Nanobody mutations against a Lactobacillaceae FeS cluster biogenesis domain-containing protein

Target sequence: MKLSMSSDAKTKIAAVMGPNQRLLLSFDDGVGPFSNVGYCSLDTSFDLIIVDKDALTPDYDAMIDSDLGPVAVKGYSKTYMSEHMQLTENTTFHTLQLTGDSEQLDPNVQIRVMSGSTAE

Starting nanobody (VHH) sequence: QVQLQESGGGLVQPGGSLRLSCSASGSFRSIHAGGWYRQALGKQRELVANINNRGTTNYIDSVKGRFTISRDNAKNMVYLQMNSLKPEDTAVYFCNAFLIPPDDPYRLDNYWGQGTQVTVSS

A model of the two together, with the target as the first chain:
């Protein structure tokens, strides 16, 4: 399972990420310390989360390959992903878009920066 | 409602200097990262330089040693000092910033300025 990134998307992520940080691709179903929709929500989306390399993220128990190196994910969230995914920047709205093999997965991937969080 | 306002553009001779300023105003906690992009006529917008919340800078190769990005956190300002300007630096320059909103200390919201014209011509 691979996440490719356009040069514009890589530039956007590099603008906000430091050298001792790492990426999570977070399916936001209300589970984990970085959820912005709360538990038991039916509203689903993907976030790109930047954490310190030493942050404890036990809910992000699987890895996928990407153009920026390994990206941690919630293992069960792979059912909402494709074998090949692409992160691109929309040229009109300058938002990050996540697309899969046959469909758009999220038209507006939000970027979140967190430090020192302990996952549940 | 957040606004980014650029200033300092204009017409300058080759070898000249300009200093661009970007002022962030409105409701936000802080600037997480700032940057300058440019778009020449008929071309795609491209990164010029960026600066993160720790002061780490990045530049495209064509401007290294000539341009310096900086920020003033107390004034919510991002600057681009442009020296040794060349005709190929002619473009509209856009401020870009990632701001942390007042209601979520972890979310980054991306904003763009309207742009300021820089023209380097004899």
């Amino acid at each position: 399972m691979k996440l490719s990134m356009s040069s514009d998307a890589k530039t956007k992520i590099a603008a906000v990420m430091g050298p001792n940080q790492r990426l999570l691709l977070s399916f936001d179903d209300g589970v984990g310390p970085f959820s912005n929709v709360g538990y038991c929500s039916l509203d689903t989306s993907f976030d790109l989360i930047i954490v310190d390399k030493d942050a404890l993220t036990p809910d992000y128990d699987a890895m996928i390959d990407s153009d920026l190196g390994p990206v941690a994910v919630k293992g069960y969230s792979k059912t909402y992903m494709s074998e090949h995914m692409q992160l691109t920047e929309n040229t009109t709205f300058h938002t990050l878009q996540l697309t899969g093999d046959s469909e758009q997965l999220d038209p507006n991937v939000q970027i979140r920066v967190m430090s020192g969080s302990t996952a549940e | 409602q957040v606004q980014l306002q650029e200033s300092g553009g204009g017409l300058v001779q080759p070898g000249g200097s300009l200093r661009l300023s970007c002022s962030a105003s409105g409701s936000f906690r802080s600037i997480h990262a700032g940057g300058w992009y440019r778009q020449a006529l008929g071309k795609q917008r491209e990164l010029v330089a960026n600066i993160n919340n720790r002061g780490t800078t990045n530049y495209i190769d064509s401007v290294k040693g000539r341009f310096t990005i900086s920020r003033d956190n107390a004034k919510n300002m991002v600057y681009l000092q442009m020296n040794s300007l060349k005709p190929e630096d002619t473009a509209v320059y856009f401020c870009n910033a990632f701001l942390i909103p007042p209601d979520d200390p972890y979310r980054l919201d991306n904003y763009w300025g309207q742009g300021t014209q820089v023209t380097v011509s004899s």

The site on this FeS cluster biogenesis domain-containing protein included a helix bearing Lys12, Ala15 and Val16, a strand running from Ile111 to Val113, and nearby His94. At the start, the nanobody's CDR3 lay along that strand and reached the helix, His32 of CDR1 met target Val16 and Val113, and framework residues touched target Thr11 and His94. Residues are numbered sequentially along each chain, without an antibody numbering scheme.

All structures and binding effects here were computed, and would need experiments to confirm them. Every mutation was in the nanobody, and each mutant was compared with the parent sequence, meaning the best design up to that point.

L108V, in CDR3, was predicted to be beneficial. Leu108 had rested against target Val16, Ile111 and Val113, with a backbone hydrogen bond to Ile111. The shorter valine gave up Val16 but kept the rest, and its branched shape generally suits an extended backbone. Elsewhere, the nanobody's Phe98 reached target Ala15, Asn110 met target Lys12, and Trp112 gained a hydrogen bond to target His94, while Leu47 left target Thr11. The gain may have come from this resettling more than from valine itself. The mutant became the parent sequence.

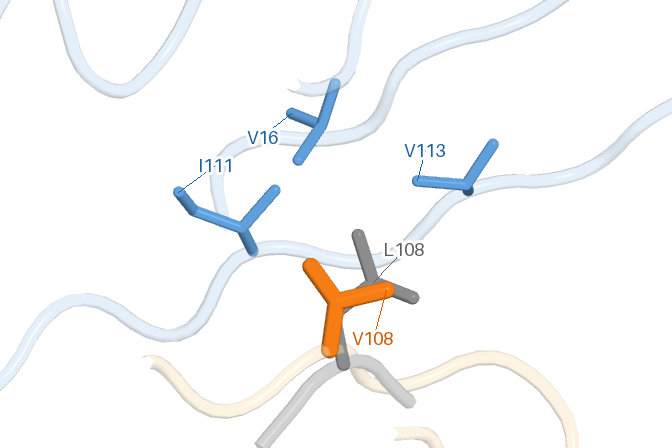
L108V beside target Val16, Ile111 and Val113, with the old side chain in gray, the new one in orange and target residues in blue. In every panel, a dashed line is a polar contact in that particular model; the text counts only contacts that most of the models share.

With H32I in CDR1 and Y106L in CDR3, the nanobody was far less likely to bind, by the model. His32 had hydrogen-bonded to the backbone of target Val16 and touched Val16 and Val113. Tyr106 had lain against target Met114 and paired its backbone with Val113. Both rings gave way to aliphatic side chains, and the mutant could not be placed reliably on the target. The effects of the two mutations could not be separated, and neither was kept.

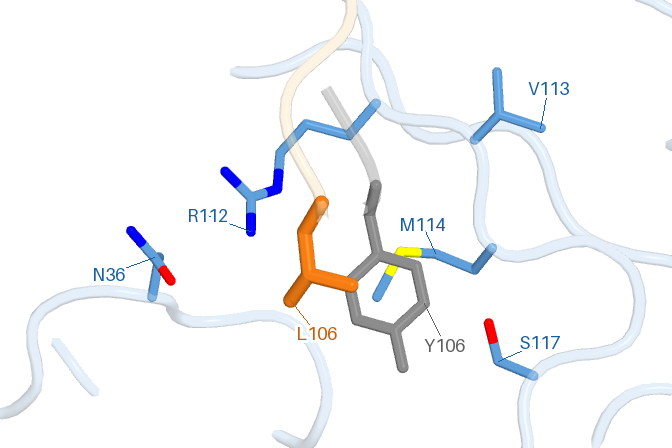
Y106L with target Arg112, Val113, Met114 and Ser117.

The CDR3 mutation N110E made binding more likely, by the model. Asn110 had simply leaned on target Lys12, whereas glutamate kept that contact and added a salt bridge to the lysine. The new charge also sat close to target Glu89, and the nanobody's Tyr37 lost touch with target Thr11. Attraction to Lys12 apparently outweighed those costs, and Glu110 was carried forward.

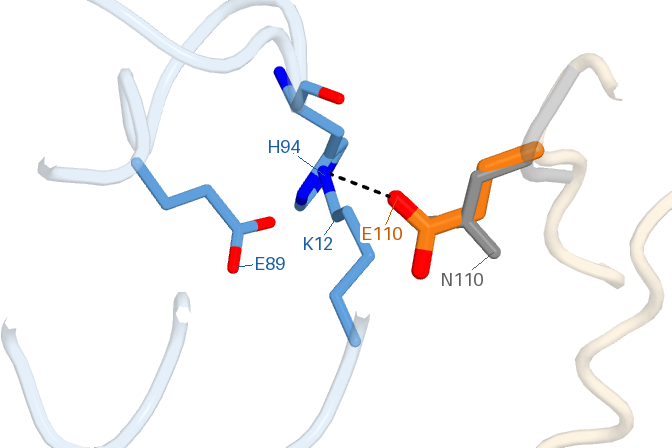
N110E with target Lys12, Glu89 and His94.

A33L in CDR1 together with N58R in CDR2 was predicted to be deleterious. Ala33 had only grazed target Ala15 and Val16. Leucine made fuller contact with both, but the nanobody's Phe98 lost its contact with Ala15. Asn58 had had no stable partner, and arginine merely brushed target Ala14, so its charge found no evident use. The pair was dropped.

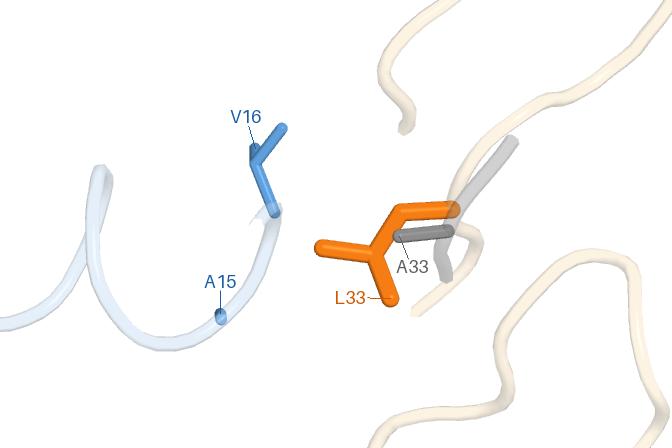
A33L, from the mutant also carrying N58R, with target Ala15 and Val16.

A33L alone was predicted to be deleterious. Leucine again settled against target Ala15 and Val16, and the nanobody's Phe98 again came away from Ala15, so N58R was not needed for that loss. In this parent sequence, the larger side chain seemed to compete with Phe98 for the same patch of helix. Ala33 was retained.

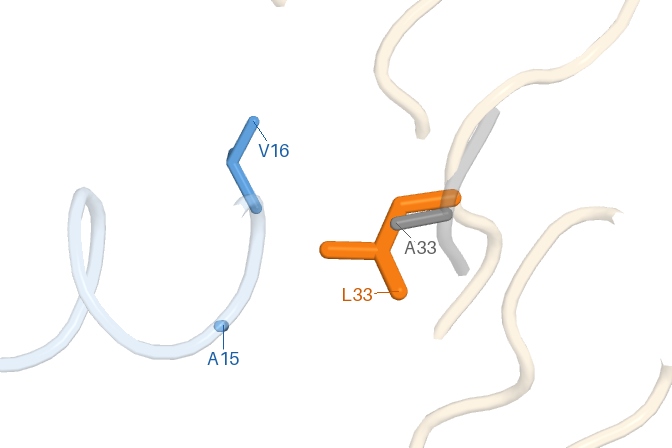
A33L with target Ala15 and Val16.

The Y106R mutant was much less likely to bind, by the model. Arginine still touched target Met114 and also reached Ser117, but the backbone hydrogen bond that Tyr106 had made with target Val113 disappeared. The nanobody's Arg107 left target Gln110 and Phe98 left target Ala15, although framework Arg45 gained a hydrogen bond to target His94. A flexible, positive side chain near target Arg112 may have unsettled the pairing of CDR3 with the strand. Tyrosine stayed.

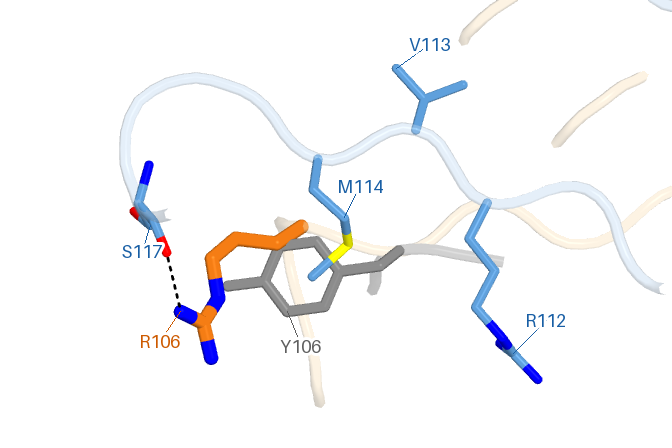
Y106R with target Arg112, Val113, Met114 and Ser117.

V108L, which restored the starting residue, was predicted to be neutral. Leucine kept valine's contacts with target Ile111 and Val113, including the backbone hydrogen bond to Ile111, and added target Val16. The nanobody's Leu47 regained target Thr11, while Phe98 lost target Ala15 and Arg107 lost target Gln110. With Glu110 now present, these exchanges appeared to balance, suggesting that valine's earlier advantage depended on the surrounding sequence. The parent sequence kept Val108.

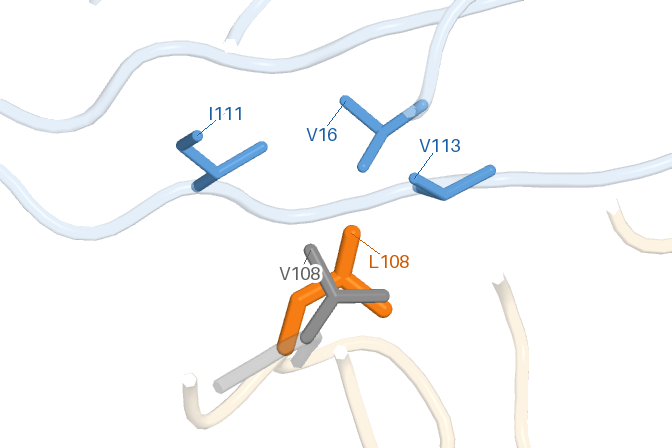
V108L with target Val16, Ile111 and Val113.

Combining H32F and A33L in CDR1 gave a mutant that was more likely to bind, by the model. Phenylalanine could not make histidine's hydrogen bond to the backbone of target Val16, but it kept the contacts with Val16 and Val113, a nonpolar surface well suited to its ring. Leu33 now rested on target Ala15 without engaging Val16, and the nanobody's Phe98 held on to Ala15. Tyr106 also gained contact with target Arg112. Since A33L alone had been unfavorable, Phe32 probably either supplied the gain or let the leucine fit differently; H32F was not tested alone. Both mutations entered the parent sequence.

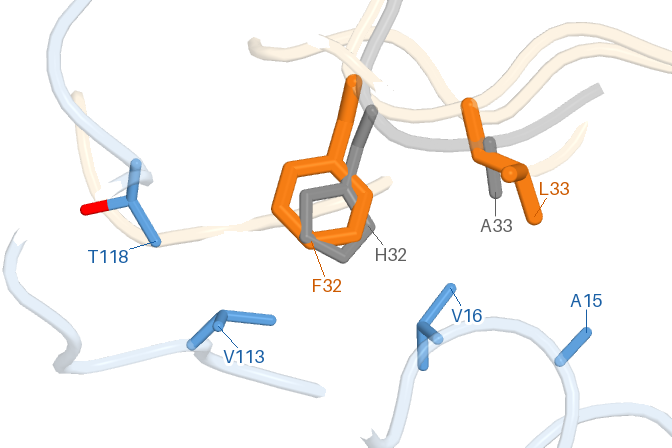
H32F and A33L with target Ala15, Val16 and Val113.

S30R in CDR1 plus Y106F in CDR3 was predicted to be strongly deleterious. Ser30 had made no lasting contact with the target, while Tyr106 had lain against target Arg112 and Met114 and hydrogen-bonded to Val113 through its backbone. The mutant had no dependable bound arrangement. Phenylalanine lacks only tyrosine's hydroxyl, and the earlier contacts did not reveal whether that loss or the added arginine was responsible. Both mutations were discarded.

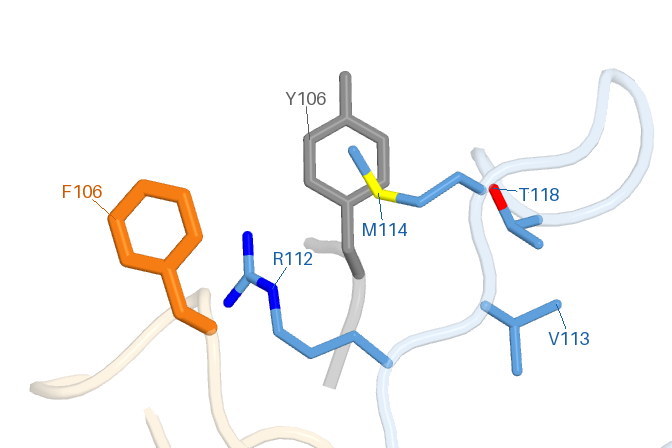
Y106F with target Arg112, Val113 and Met114.

A mutant carrying S30T and V108A was far less likely to bind, by the model. In this parent sequence, Val108 had touched target Val16, Ile111 and Val113, whereas Ser30 had had no steady partner. No convincing complex emerged. Alanine would cover much less of that hydrophobic patch, making it the more obvious suspect, but an effect of Thr30 on the shape of CDR1 could not be excluded. The parent sequence was unchanged.

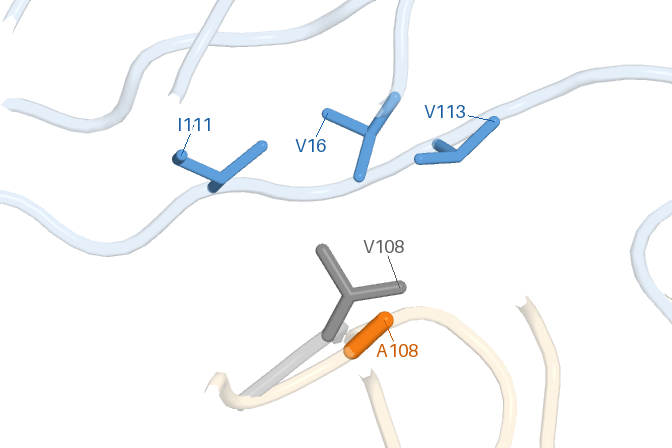
V108A with target Val16, Ile111 and Val113.

For Y106V, the predicted effect was deleterious. Like tyrosine, valine touched target Arg112 and Met114 and kept the backbone hydrogen bond to Val113. The only contact lost was elsewhere, between the nanobody's Trp112 and target His94. The contacts therefore explained little, though a small side chain would presumably cover less of Arg112 and Met114 than a ring did. Tyr106 was kept.

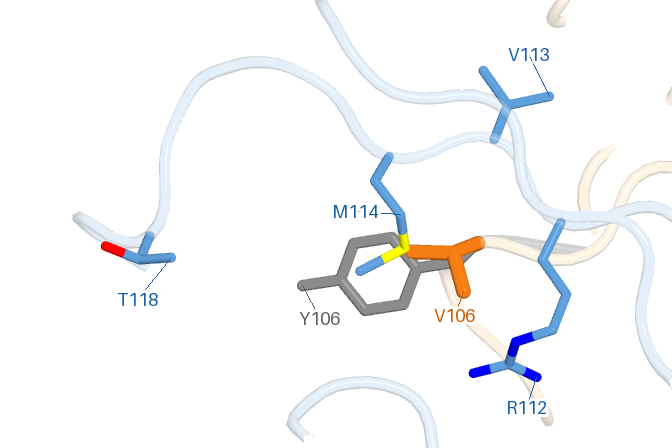
Y106V with target Arg112, Val113 and Met114.

Pairing F32L in CDR1 with R107K in CDR3 left the nanobody much less likely to bind, by the model. Phe32 had covered target Val16 and Val113, and Arg107 had lain against target Gln110. Leucine preserved hydrophobicity and lysine preserved charge, yet the mutant's position on the target became uncertain. The flat ring, the flat guanidinium group or both may have mattered for fit. Neither mutation was adopted.

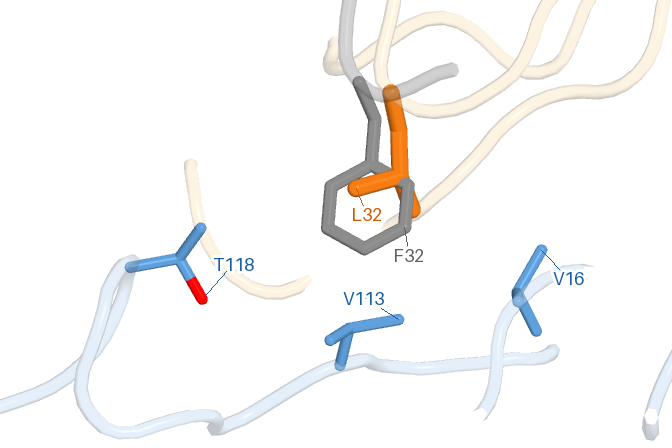
F32L with target Val16, Val113 and Thr118.

The CDR3 mutations F98D and Y106K were together predicted to be highly deleterious. Phe98 had spanned target Lys12, Ala15 and Val16, and Tyr106 had sat on target Arg112 and Met114. The mutant yielded no trustworthy complex. Aspartate would put a charge against a largely nonpolar helix face, and lysine would bring a positive charge near Arg112. Either could have done the damage, and both were left behind.

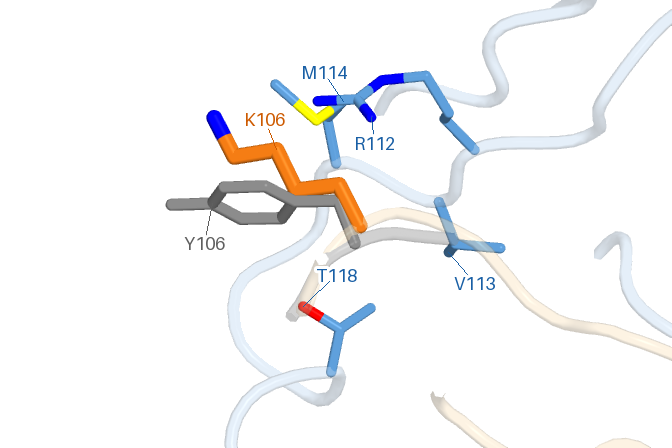
Y106K with target Arg112, Val113 and Met114.

On its own, F32V made binding far less likely, by the model. Phe32 had bridged target Val16 on the helix and Val113 on the strand, and with valine no reliable binding mode was found. Hydrophobicity alone was evidently not enough. Histidine and phenylalanine had both been accommodated here, while every mutant with an aliphatic residue had fared poorly, suggesting a need for the reach and flat shape of a ring. Phe32 remained.

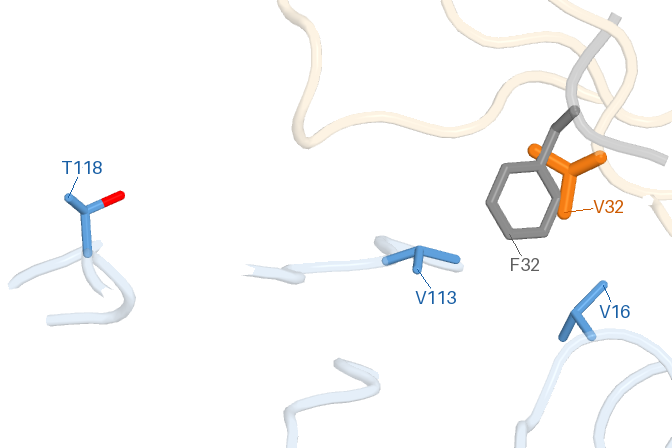
F32V with target Val16, Val113 and Thr118.

R54D, in CDR2, was predicted to be strongly deleterious. Arg54 had touched target Ser117, but the nanobody shifted in the mutant and Asp54 lay against target Pro19 instead. Its Asn52 met target Ala14, and Asn53 hydrogen-bonded to the backbone of target Ala14 and Val16. Meanwhile, Phe32 lost target Val113, Leu33 lost target Ala15, and Glu110 no longer rested against target Lys12. The new CDR2 contacts apparently could not replace these, although it was unclear why shortening the side chain and reversing its charge moved the nanobody. Arg54 was retained.

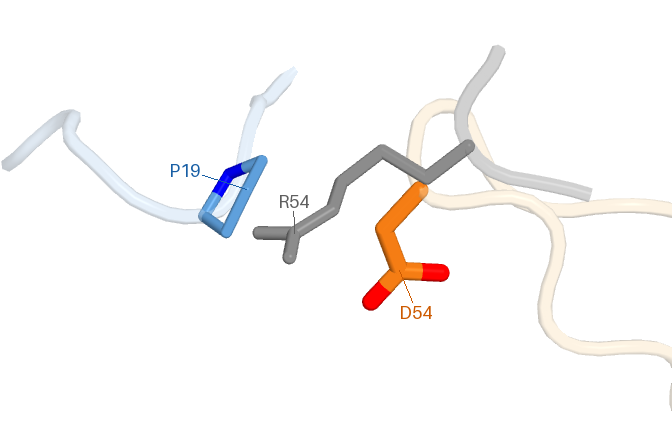
R54D with target Pro19.

By the model, the F98S mutant was far less likely to bind. Phe98 had covered target Lys12, Ala15 and Val16, and with serine the nanobody could not be positioned with any certainty. A small polar side chain probably left a gap against the helix. This agreed with the mutant containing F98D and suggested that losing the ring was costly even without adding a charge. The mutation was not kept.

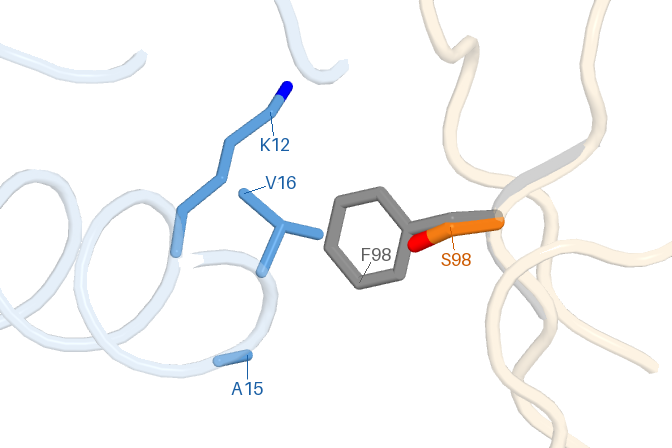
F98S with target Lys12, Ala15 and Val16.

The best design overall carried H32F, A33L, L108V and N110E. By the model, it was far more likely to bind than the starting nanobody, although its interface was predicted with only moderate confidence.

Final nanobody sequence: QVQLQESGGGLVQPGGSLRLSCSASGSFRSIFLGGWYRQALGKQRELVANINNRGTTNYIDSVKGRFTISRDNAKNMVYLQMNSLKPEDTAVYFCNAFLIPPDDPYRVDEYWGQGTQVTVSS

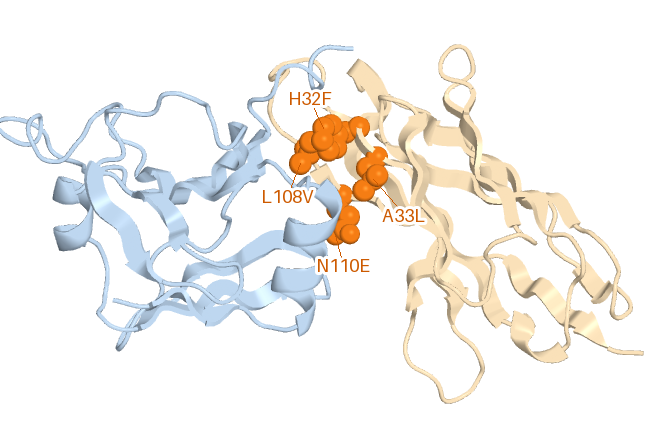
The whole final complex, with the target in pale blue, the nanobody in pale orange and side chains that differ from the start as orange spheres.

The predictions favored a binder that covered the nonpolar surface formed by target Ala15, Val16, Ile111 and Val113. That meant aromatic rings at nanobody positions 32 and 98 and valine or leucine at 108, with leucine at 33 favored only alongside Phe32. Along the target strand, they favored backbone hydrogen bonds from positions 106 and 108, with tyrosine at 106 lying against target Arg112 and Met114. Glutamate at 110 suited target Lys12, and arginine was preferred to aspartate at 54. The salt bridge from the nanobody's Asp104 to target Arg112, and the contacts of its Arg107 with target Gln110 and Trp112 with target His94, completed the interface but were not tested individually. The predictions argued against replacing the rings at 32, 98 or 106 with small side chains, putting a positive charge at 106, or adding bulk that displaced Phe98 from the target helix.